Student: The target is a helix-turn-helix transcriptional regulator from Paenibacillaceae.

Target sequence: MLGHVLIPENIGSTGSPDALTHAEREVLQLLAKEKTNKEIALELAISQRTVEYHLASINQKLGVKTRIGAIVKGFELGLLF

Starting nanobody: QVQLQESGGGLVQAGGSLRLSCAASGNTSSIDIMGWYRQAPGKEREFVAAILRSGTAAYADSVKGRFTISRDNAKNTVYLQMNSLKPEDTAVYYCASGIKQYWGQGTQVTVSS

Folding the sequences together gives this model.
Amino acid sequence: MLGHVLIPENIGSTGSPDALTHAEREVLQLLAKEKTNKEIALELAISQRTVEYHLASINQKLGVKTRIGAIVKGFELGLLF
Amino acid sequence: QVQLQESGGGLVQAGGSLRLSCAASGNTSSIDIMGWYRQAPGKEREFVAAILRSGTAAYADSVKGRFTISRDNAKNTVYLQMNSLKPEDTAVYYCASGIKQYWGQGTQVTVSS
């Protein structure tokens, strides 16, 4: 960060839990119910490519690399319970 | 509606073991995820373990290797086997079912040194 800039948390670093969007929270919840990307896409009425985009964003925001990692982090941060 | 009832808490010496149970009743056909959270005095409620419909388990780092979650789908019951207990495990343990849907009343676990 250059200088002493007081910026909202949306300029956060990788691995910090930025706020998940509503769509990302819905995707994470269905992931925890063990839905496939195809099933998530059908349930949310979006394309599988959009689901993949949301999953990548979730992984980045939660600082994880895997489906199970995202689920565990979701539980730890109170996003799933 | 689903009702959750925890049992199995109590007082135990450090290094000991306890097994918690959480029985679900009511409309249990909707239950896909069950798990445990705990809350110590003056601390925020924290995740302990969860078990997915497939039987895949997830654990908080602080309990991995010491706690084991399992489920008996025929009885709609989830279990938490707690081994090698530490004073830091002292808390009220809450059963949870579904995503942000149902919580039990809690069962006290006290681990003395």
């Amino acid at each position: 960060m250059l200088g002493h800039v007081l910026i909202p948390e949306n300029i956060g670093s990788t691995g910090s839990p930025d706020a998940l969007t509503h769509a990302e929270r819905e995707v994470l919840q269905l992931l925890a119910k063990e839905k496939t990307n195809k099933e998530i896409a059908l349930e949310l009425a979006i394309s599988q490519r959009t689901v993949e985009y949301h999953l990548a964003s979730i992984n980045q925001k939660l600082g994880v690399k895997t489906r199970i990692g995202a689920i565990v982090k979701g539980f730890e941060l109170g996003l799933l319970f | 509606q689903v009702q959750l009832q925890e049992s199995g808490g109590g007082l135990v010496q450090a290094g000991g073991s306890l097994r918690l149970s959480c029985a679900a009743s009511g409309n249990t056909s909707s239950i896909d995820i069950m798990g445990w959270y705990r809350q110590a005095p003056g601390k925020e409620r924290e995740f302990v373990a969860a078990i997915l419909r497939s039987g895949t388990a997830a654990y908080a780092d602080s309990v991995k290797g010491r706690f084991t979650i399992s489920r008996d789908n025929a009885k709609n019951t989830v279990y938490l086997q707690m081994n090698s207990l530490k004073p830091e495990d002292t808390a009220v343990y809450y059963c949870a079912s579904g995503i942000k849907q149902y919580w039990g009343q809690g069962t006290q676990v006290t681990v003395s040194s």

All structures and binding effects here are computed predictions, not experimental measurements.

The first trial changes the binder's serine 54 to tyrosine and tyrosine 59 to lysine. What happens?

Tutor: Ser54 hydrogen-bonds to target Glu34 through both backbone and side chain, while Tyr59 grazes target Val72. The pair is predicted to be harmful. Tyr54 rests against Glu34 and keeps the backbone bond, but the side-chain bond disappears, a plausible cost. Lys59 stays marginal, and the starting design remains the incumbent.

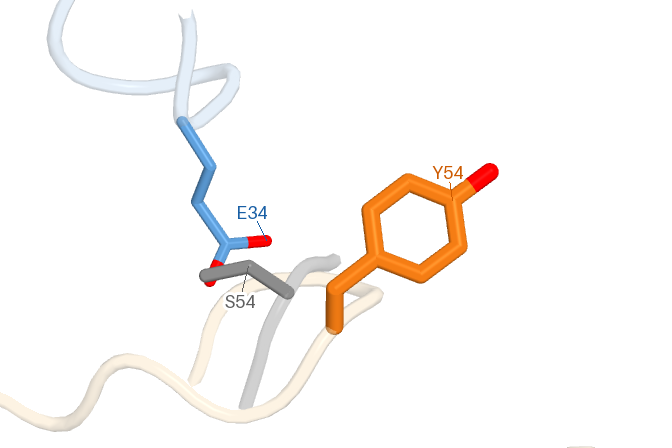
Serine 54 to tyrosine beside target Glu34, with the old side chain gray, the new one orange and target residues blue. Only one of the repeated predictions is pictured each time, with dashes for its possible hydrogen bonds; the text counts only contacts that most of the models share.

Student: What about alanine 50 to valine with serine 97 to tryptophan?

Tutor: In the binder's CDR2 loop, Ala50 touches target Phe75; in CDR3, Ser97 brushes target Phe81. Predicted affinity increases greatly, and both mutations carry forward. Val50 reaches both phenylalanines, whereas Trp97 has no lasting target contact. Binder Ile33, Leu52 and Lys100 gain contacts with target Lys33, Ile71 and Leu79, respectively. Better hydrophobic filling may contribute, but neither mutation can take sole credit.

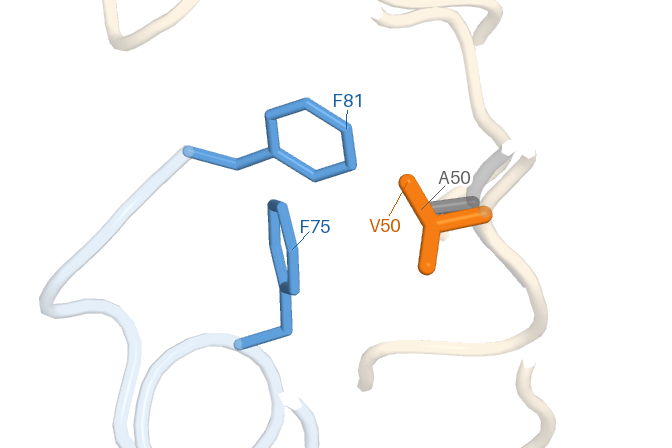
Alanine 50 to valine, with target Phe75 and Phe81.

Student: And leucine 52 to methionine with arginine 53 to glutamine?

Tutor: Leu52 lies against target Glu34 and Ile71. Arg53 bonds to Glu34 through its backbone and touches target Lys33, despite their like charges. The variant is predicted to bind more weakly. Met52 keeps leucine's partners and Gln53 keeps the backbone bond, but packing on target Lys33 and Leu79 is lost, perhaps outweighing any relief from repulsion.

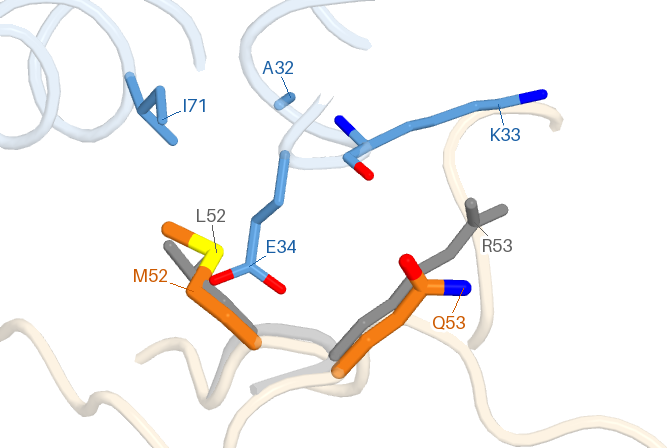
Leucine 52 to methionine and arginine 53 to glutamine, with target Ala32, Lys33, Glu34 and Ile71.

Student: How about methionine 34 to phenylalanine with arginine 53 to tyrosine?

Tutor: Binder Met34, in CDR1, only skims target Phe81, while Arg53 engages target Lys33 and Glu34. The predicted effect is strongly negative. Phe34 makes no stable target contact, and Tyr53 loses the backbone bond and scarcely reaches Glu34. That loss may matter, though either mutation could be responsible.

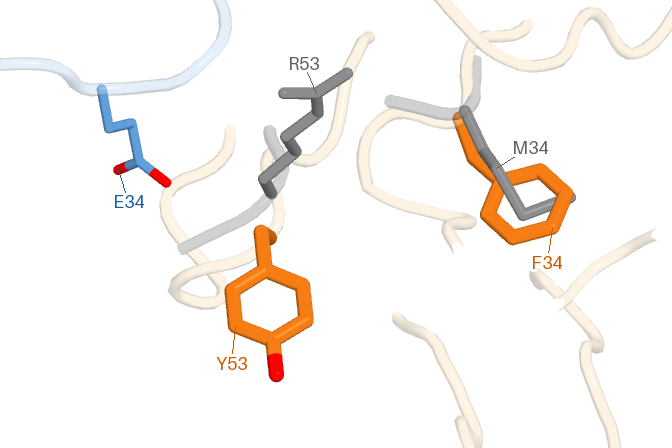
Arginine 53 to tyrosine and methionine 34 to phenylalanine, with target Glu34.

Student: What does glutamine 101 to tyrosine do?

Tutor: Gln101, in CDR3, has no regular partner on the target. Predicted affinity decreases sharply. Tyr101 finds target Pro8, but the binder shifts, and its Lys100 loses both packing on target Leu79 and a backbone hydrogen bond to target Leu80. The new contact seems a poor exchange.

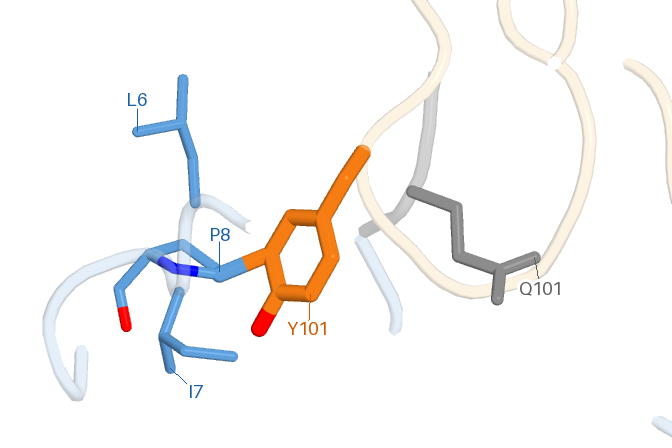
Glutamine 101 to tyrosine, near target Leu6, Ile7 and Pro8.

Student: And glycine 98 to tyrosine in the same loop?

Tutor: Gly98 lightly touches target Phe81. This mutation is predicted to be very harmful. Tyr98 meets target Phe75 and Phe81, but the pose moves, separating binder Leu52, Ala96 and Ile99 from target Ile71, Phe81 and Gln29, respectively. The ring apparently fits only by displacing other contacts.

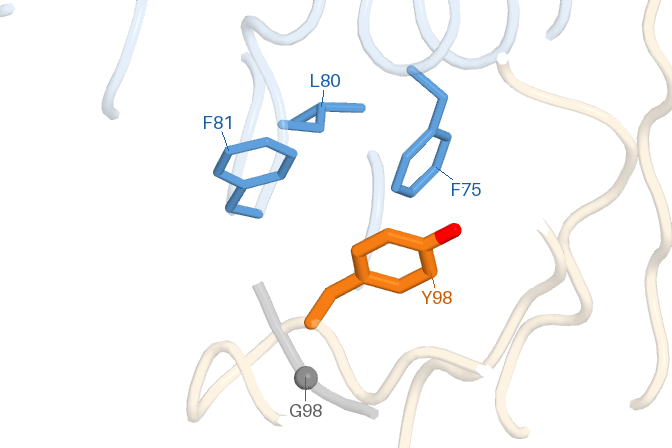
Glycine 98 to tyrosine, with target Phe75, Leu80 and Phe81.

Student: How does valine 50 to leucine fare?

Tutor: Val50 sits against target Phe75 and Phe81. With leucine, predicted affinity decreases. Leu50 trades Phe81 for target Val72, and the binder shifts. Some packing is gained elsewhere, but the losses include Arg53's backbone bond to target Glu34. Leucine is probably too long for this spot.

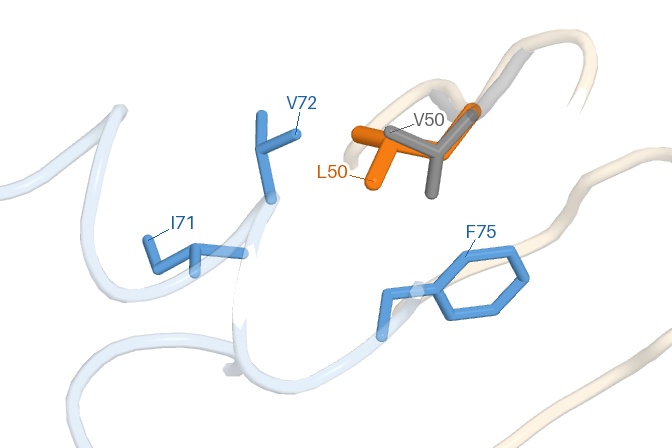
Valine 50 to leucine, beside target Ile71, Val72 and Phe75.

Student: What about methionine 34 to isoleucine?

Tutor: Binder Met34 has just its glancing contact with target Phe81. The variant is predicted to bind much more weakly. Ile34 holds no target contact, and binder Lys100 lets go of target Leu79 and Leu80. Since both replacements of this methionine accompany large losses, it may support the binder's loops from within.

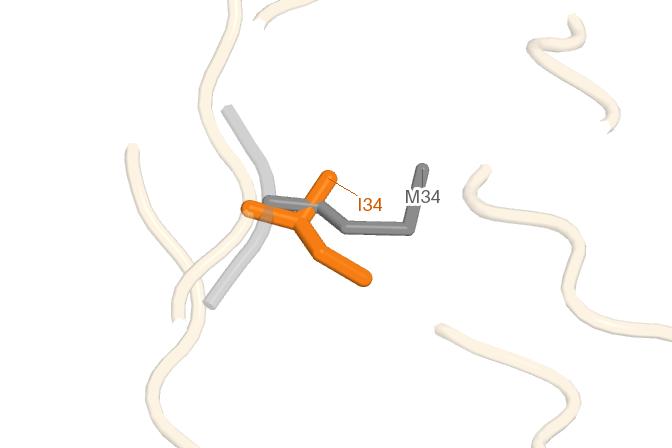
Methionine 34 to isoleucine, with no target residue close enough to show.

Student: And valine 50 to isoleucine with serine 54 to tryptophan?

Tutor: Val50 contacts target Phe75 and Phe81, and Ser54 bonds to target Glu34. Together the mutations are predicted to be very harmful. The binder sits differently, with Ile50 on target Ile68 and Val72, while Trp54 leans on Glu34 without the side-chain bond. Added bulk at either position could explain it.

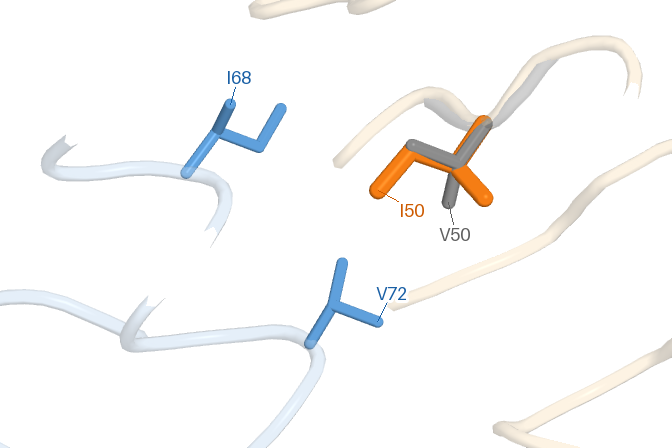
Valine 50 to isoleucine, with target Ile68 and Val72.

Student: What follows from isoleucine 33 to glutamate with serine 54 to arginine?

Tutor: Binder Ile33 nestles against target Ala32 and Lys33, while Ser54 holds target Glu34. Predicted affinity decreases steeply. No reliable pose emerges, so contacts cannot explain the result. The new charges look complementary to Lys33 and Glu34, but may not repay the loss of a hydrophobic side chain and a small hydrogen-bond donor.

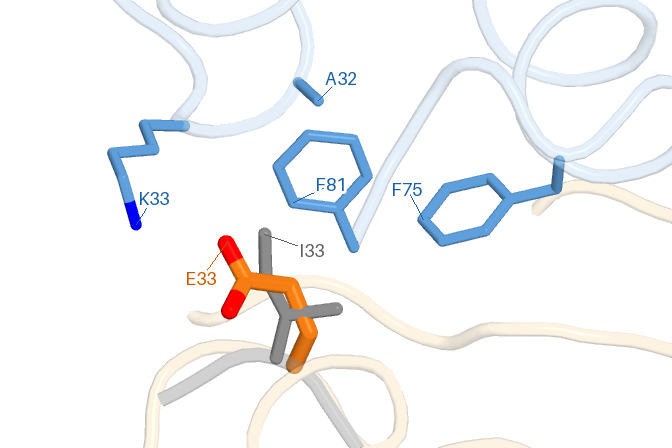
Isoleucine 33 to glutamate, with target Ala32, Lys33, Phe75 and Phe81.

Student: What about valine 50 to tryptophan?

Tutor: Again, valine starts against the target's Phe75 and Phe81. The predicted effect is strongly negative, and the binder cannot be placed with confidence. Crowding is a reasonable inference, consistent with the leucine and isoleucine trials.

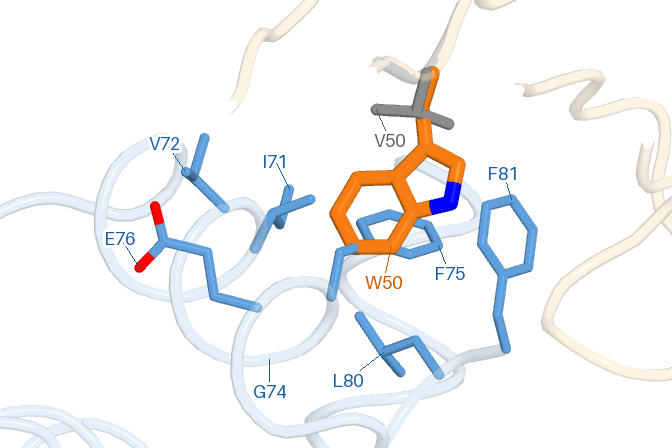
Valine 50 to tryptophan, overlaid on the incumbent's pose near target Val72, Phe75 and Phe81.

Student: And serine 54 to arginine with alanine 96 to proline?

Tutor: Ser54 bonds to target Glu34, and Ala96 touches target Phe81. This variant is predicted to bind far more weakly, with no trustworthy pose to inspect. Proline might distort the base of CDR3, or arginine might fit poorly; the trial cannot separate them.

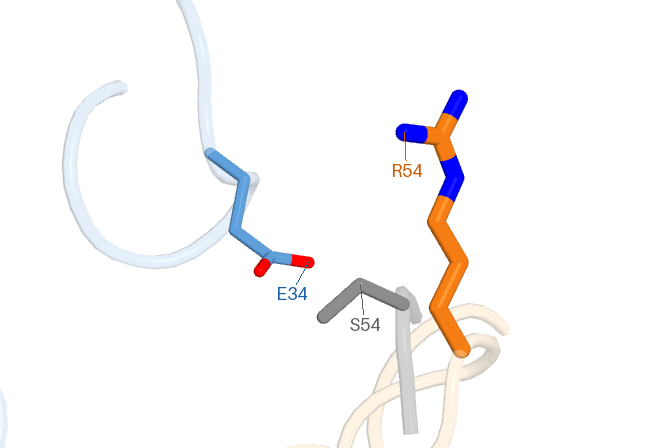
Serine 54 to arginine, overlaid on the incumbent's pose beside target Glu34.

Student: How does alanine 58 to leucine fare?

Tutor: Ala58, in CDR2, hardly reaches target Val72. The mutation is predicted to be helpful and joins the incumbent. Leu58 packs against Ile71 and Val72 on a target helix, although binder Leu52 gives up Ile71. The longer side chain probably covers hydrophobic surface that alanine leaves open.

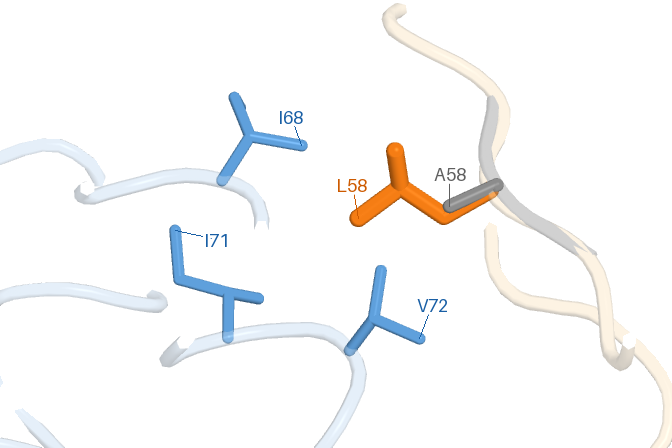
Alanine 58 to leucine, with target Ile68, Ile71 and Val72.

Student: What does leucine 52 to asparagine do?

Tutor: Leu52 now rests on target Glu34 alone. Predicted affinity decreases greatly, and the pose becomes uncertain. Even beside a charged residue, leucine's nonpolar bulk may be needed, perhaps to shelter the neighboring hydrogen bonds.

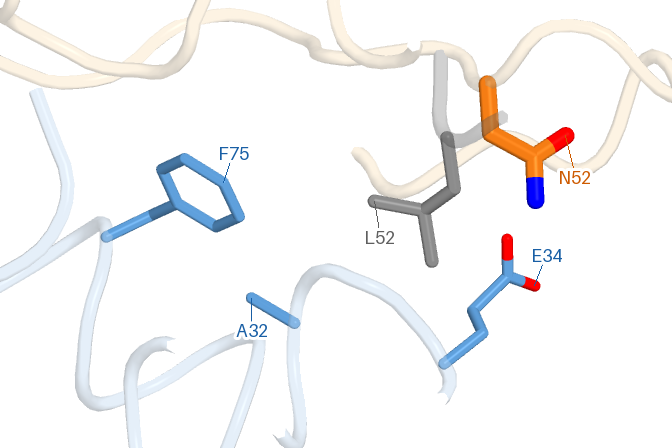
Leucine 52 to asparagine, overlaid on the incumbent's pose with target Ala32, Glu34 and Phe75.

Student: And alanine 96 to glycine?

Tutor: Ala96 offers its methyl group to target Phe81. Removing it is predicted to be harmless, but brings no gain, so the incumbent keeps alanine. Gly96 has no persistent target contact, suggesting that this bit of packing contributes little.

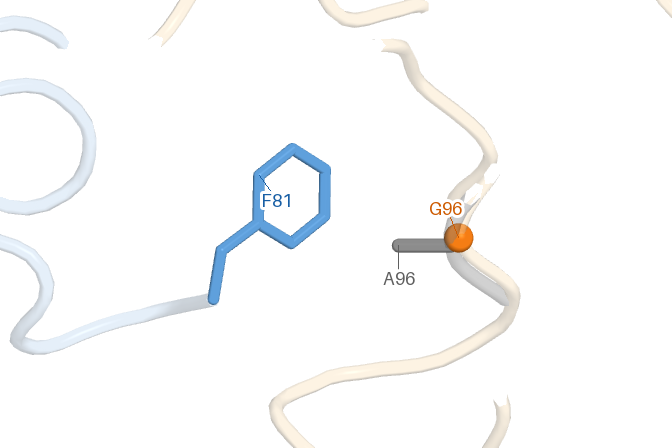
Alanine 96 to glycine, beside target Phe81.

Student: What about glycine 35 to phenylalanine?

Tutor: Binder Gly35, in CDR1, just brushes target Phe81. The mutation is predicted to be very harmful. Phe35 contacts target Val72 and Phe75, but in a different binding pose. Glycine may leave room that the target needs for a close approach.

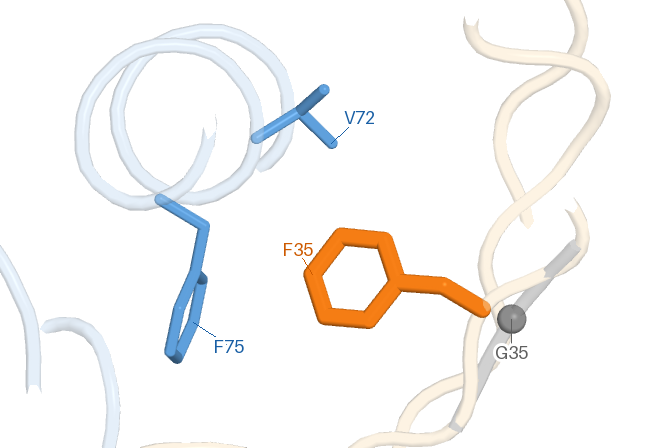
Glycine 35 to phenylalanine, with target Val72 and Phe75.

Student: How about isoleucine 33 to leucine with tyrosine 59 to aspartate?

Tutor: Binder Ile33 touches target Ala32 and Lys33, and Tyr59 skims target Val72. Predicted affinity is essentially unchanged, so the incumbent stays. Leu33 keeps Ala32 and swaps Lys33 for target Phe75, apparently an even trade, while Asp59 remains peripheral.

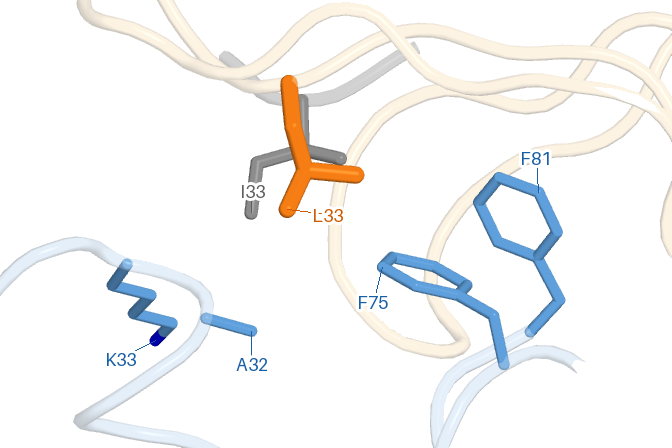
Isoleucine 33 to leucine, with target Ala32, Lys33, Phe75 and Phe81.

Student: And glycine 35 to leucine with leucine 58 to isoleucine?

Tutor: Binder Gly35 grazes target Phe81, and Leu58 covers target Ile71 and Val72. The predicted effect is strongly negative. Leu35 reaches target Phe75 and Phe81, while Ile58 loses Ile71. Bulk replacing glycine is again suspect, though the lost helix contact may also count.

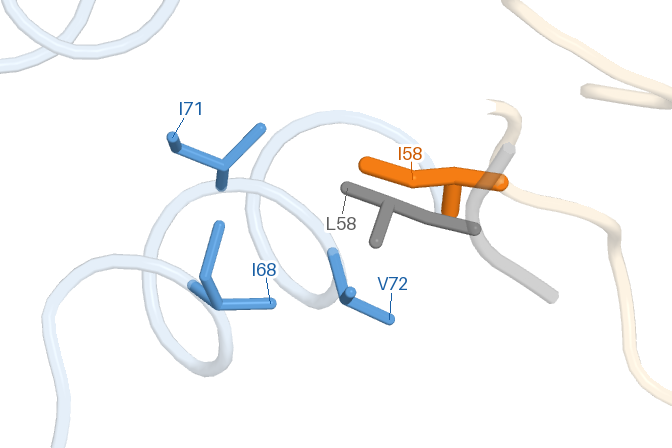
Leucine 58 to isoleucine, with target Ile68, Ile71 and Val72.

Student: Which design comes out best overall?

Tutor: The one combining alanine 50 to valine, serine 97 to tryptophan and alanine 58 to leucine. It is predicted to bind much more tightly than the start, with a confidently modelled interface.

Final sequence: QVQLQESGGGLVQAGGSLRLSCAASGNTSSIDIMGWYRQAPGKEREFVAVILRSGTALYADSVKGRFTISRDNAKNTVYLQMNSLKPEDTAVYYCAWGIKQYWGQGTQVTVSS

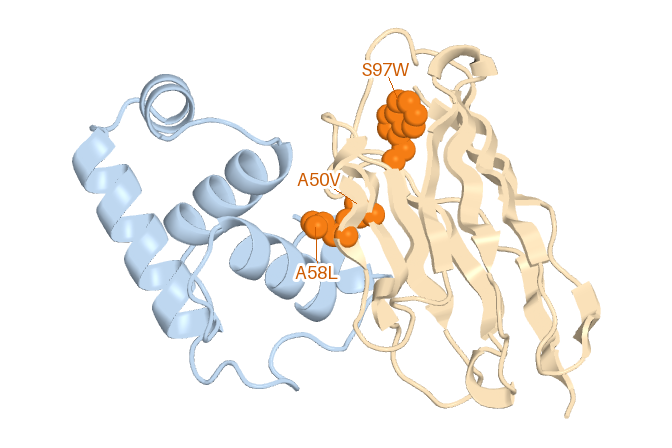
The final complex, with the target pale blue, the binder pale orange and the mutated side chains as orange spheres.

Student: So what does this target want from a binder?

Tutor: The predictions favor closely sized hydrophobic side chains: Val50 against target Phe75 and Phe81, and Leu58 against target Ile71 and Val72. The binder's framework residues Phe47 and Trp103 add aromatic packing on Phe81, and isoleucine or leucine at binder position 33 covers target Ala32.

Around target Glu34, they favor keeping nonpolar Leu52 and the hydrogen bonds from Arg53's backbone and little Ser54, although those last two are never mutated alone. In CDR3, Ile99 lies against target Gln29, Lys33 and Leu80, while Lys100 bonds to the backbone of the target's tail.

They disfavor side chains larger than valine at binder position 50, bulk at Gly35 or Gly98, tyrosine at 101 and replacing Met34. In these predictions, a new contact does not pay when it moves the binder off those it already has.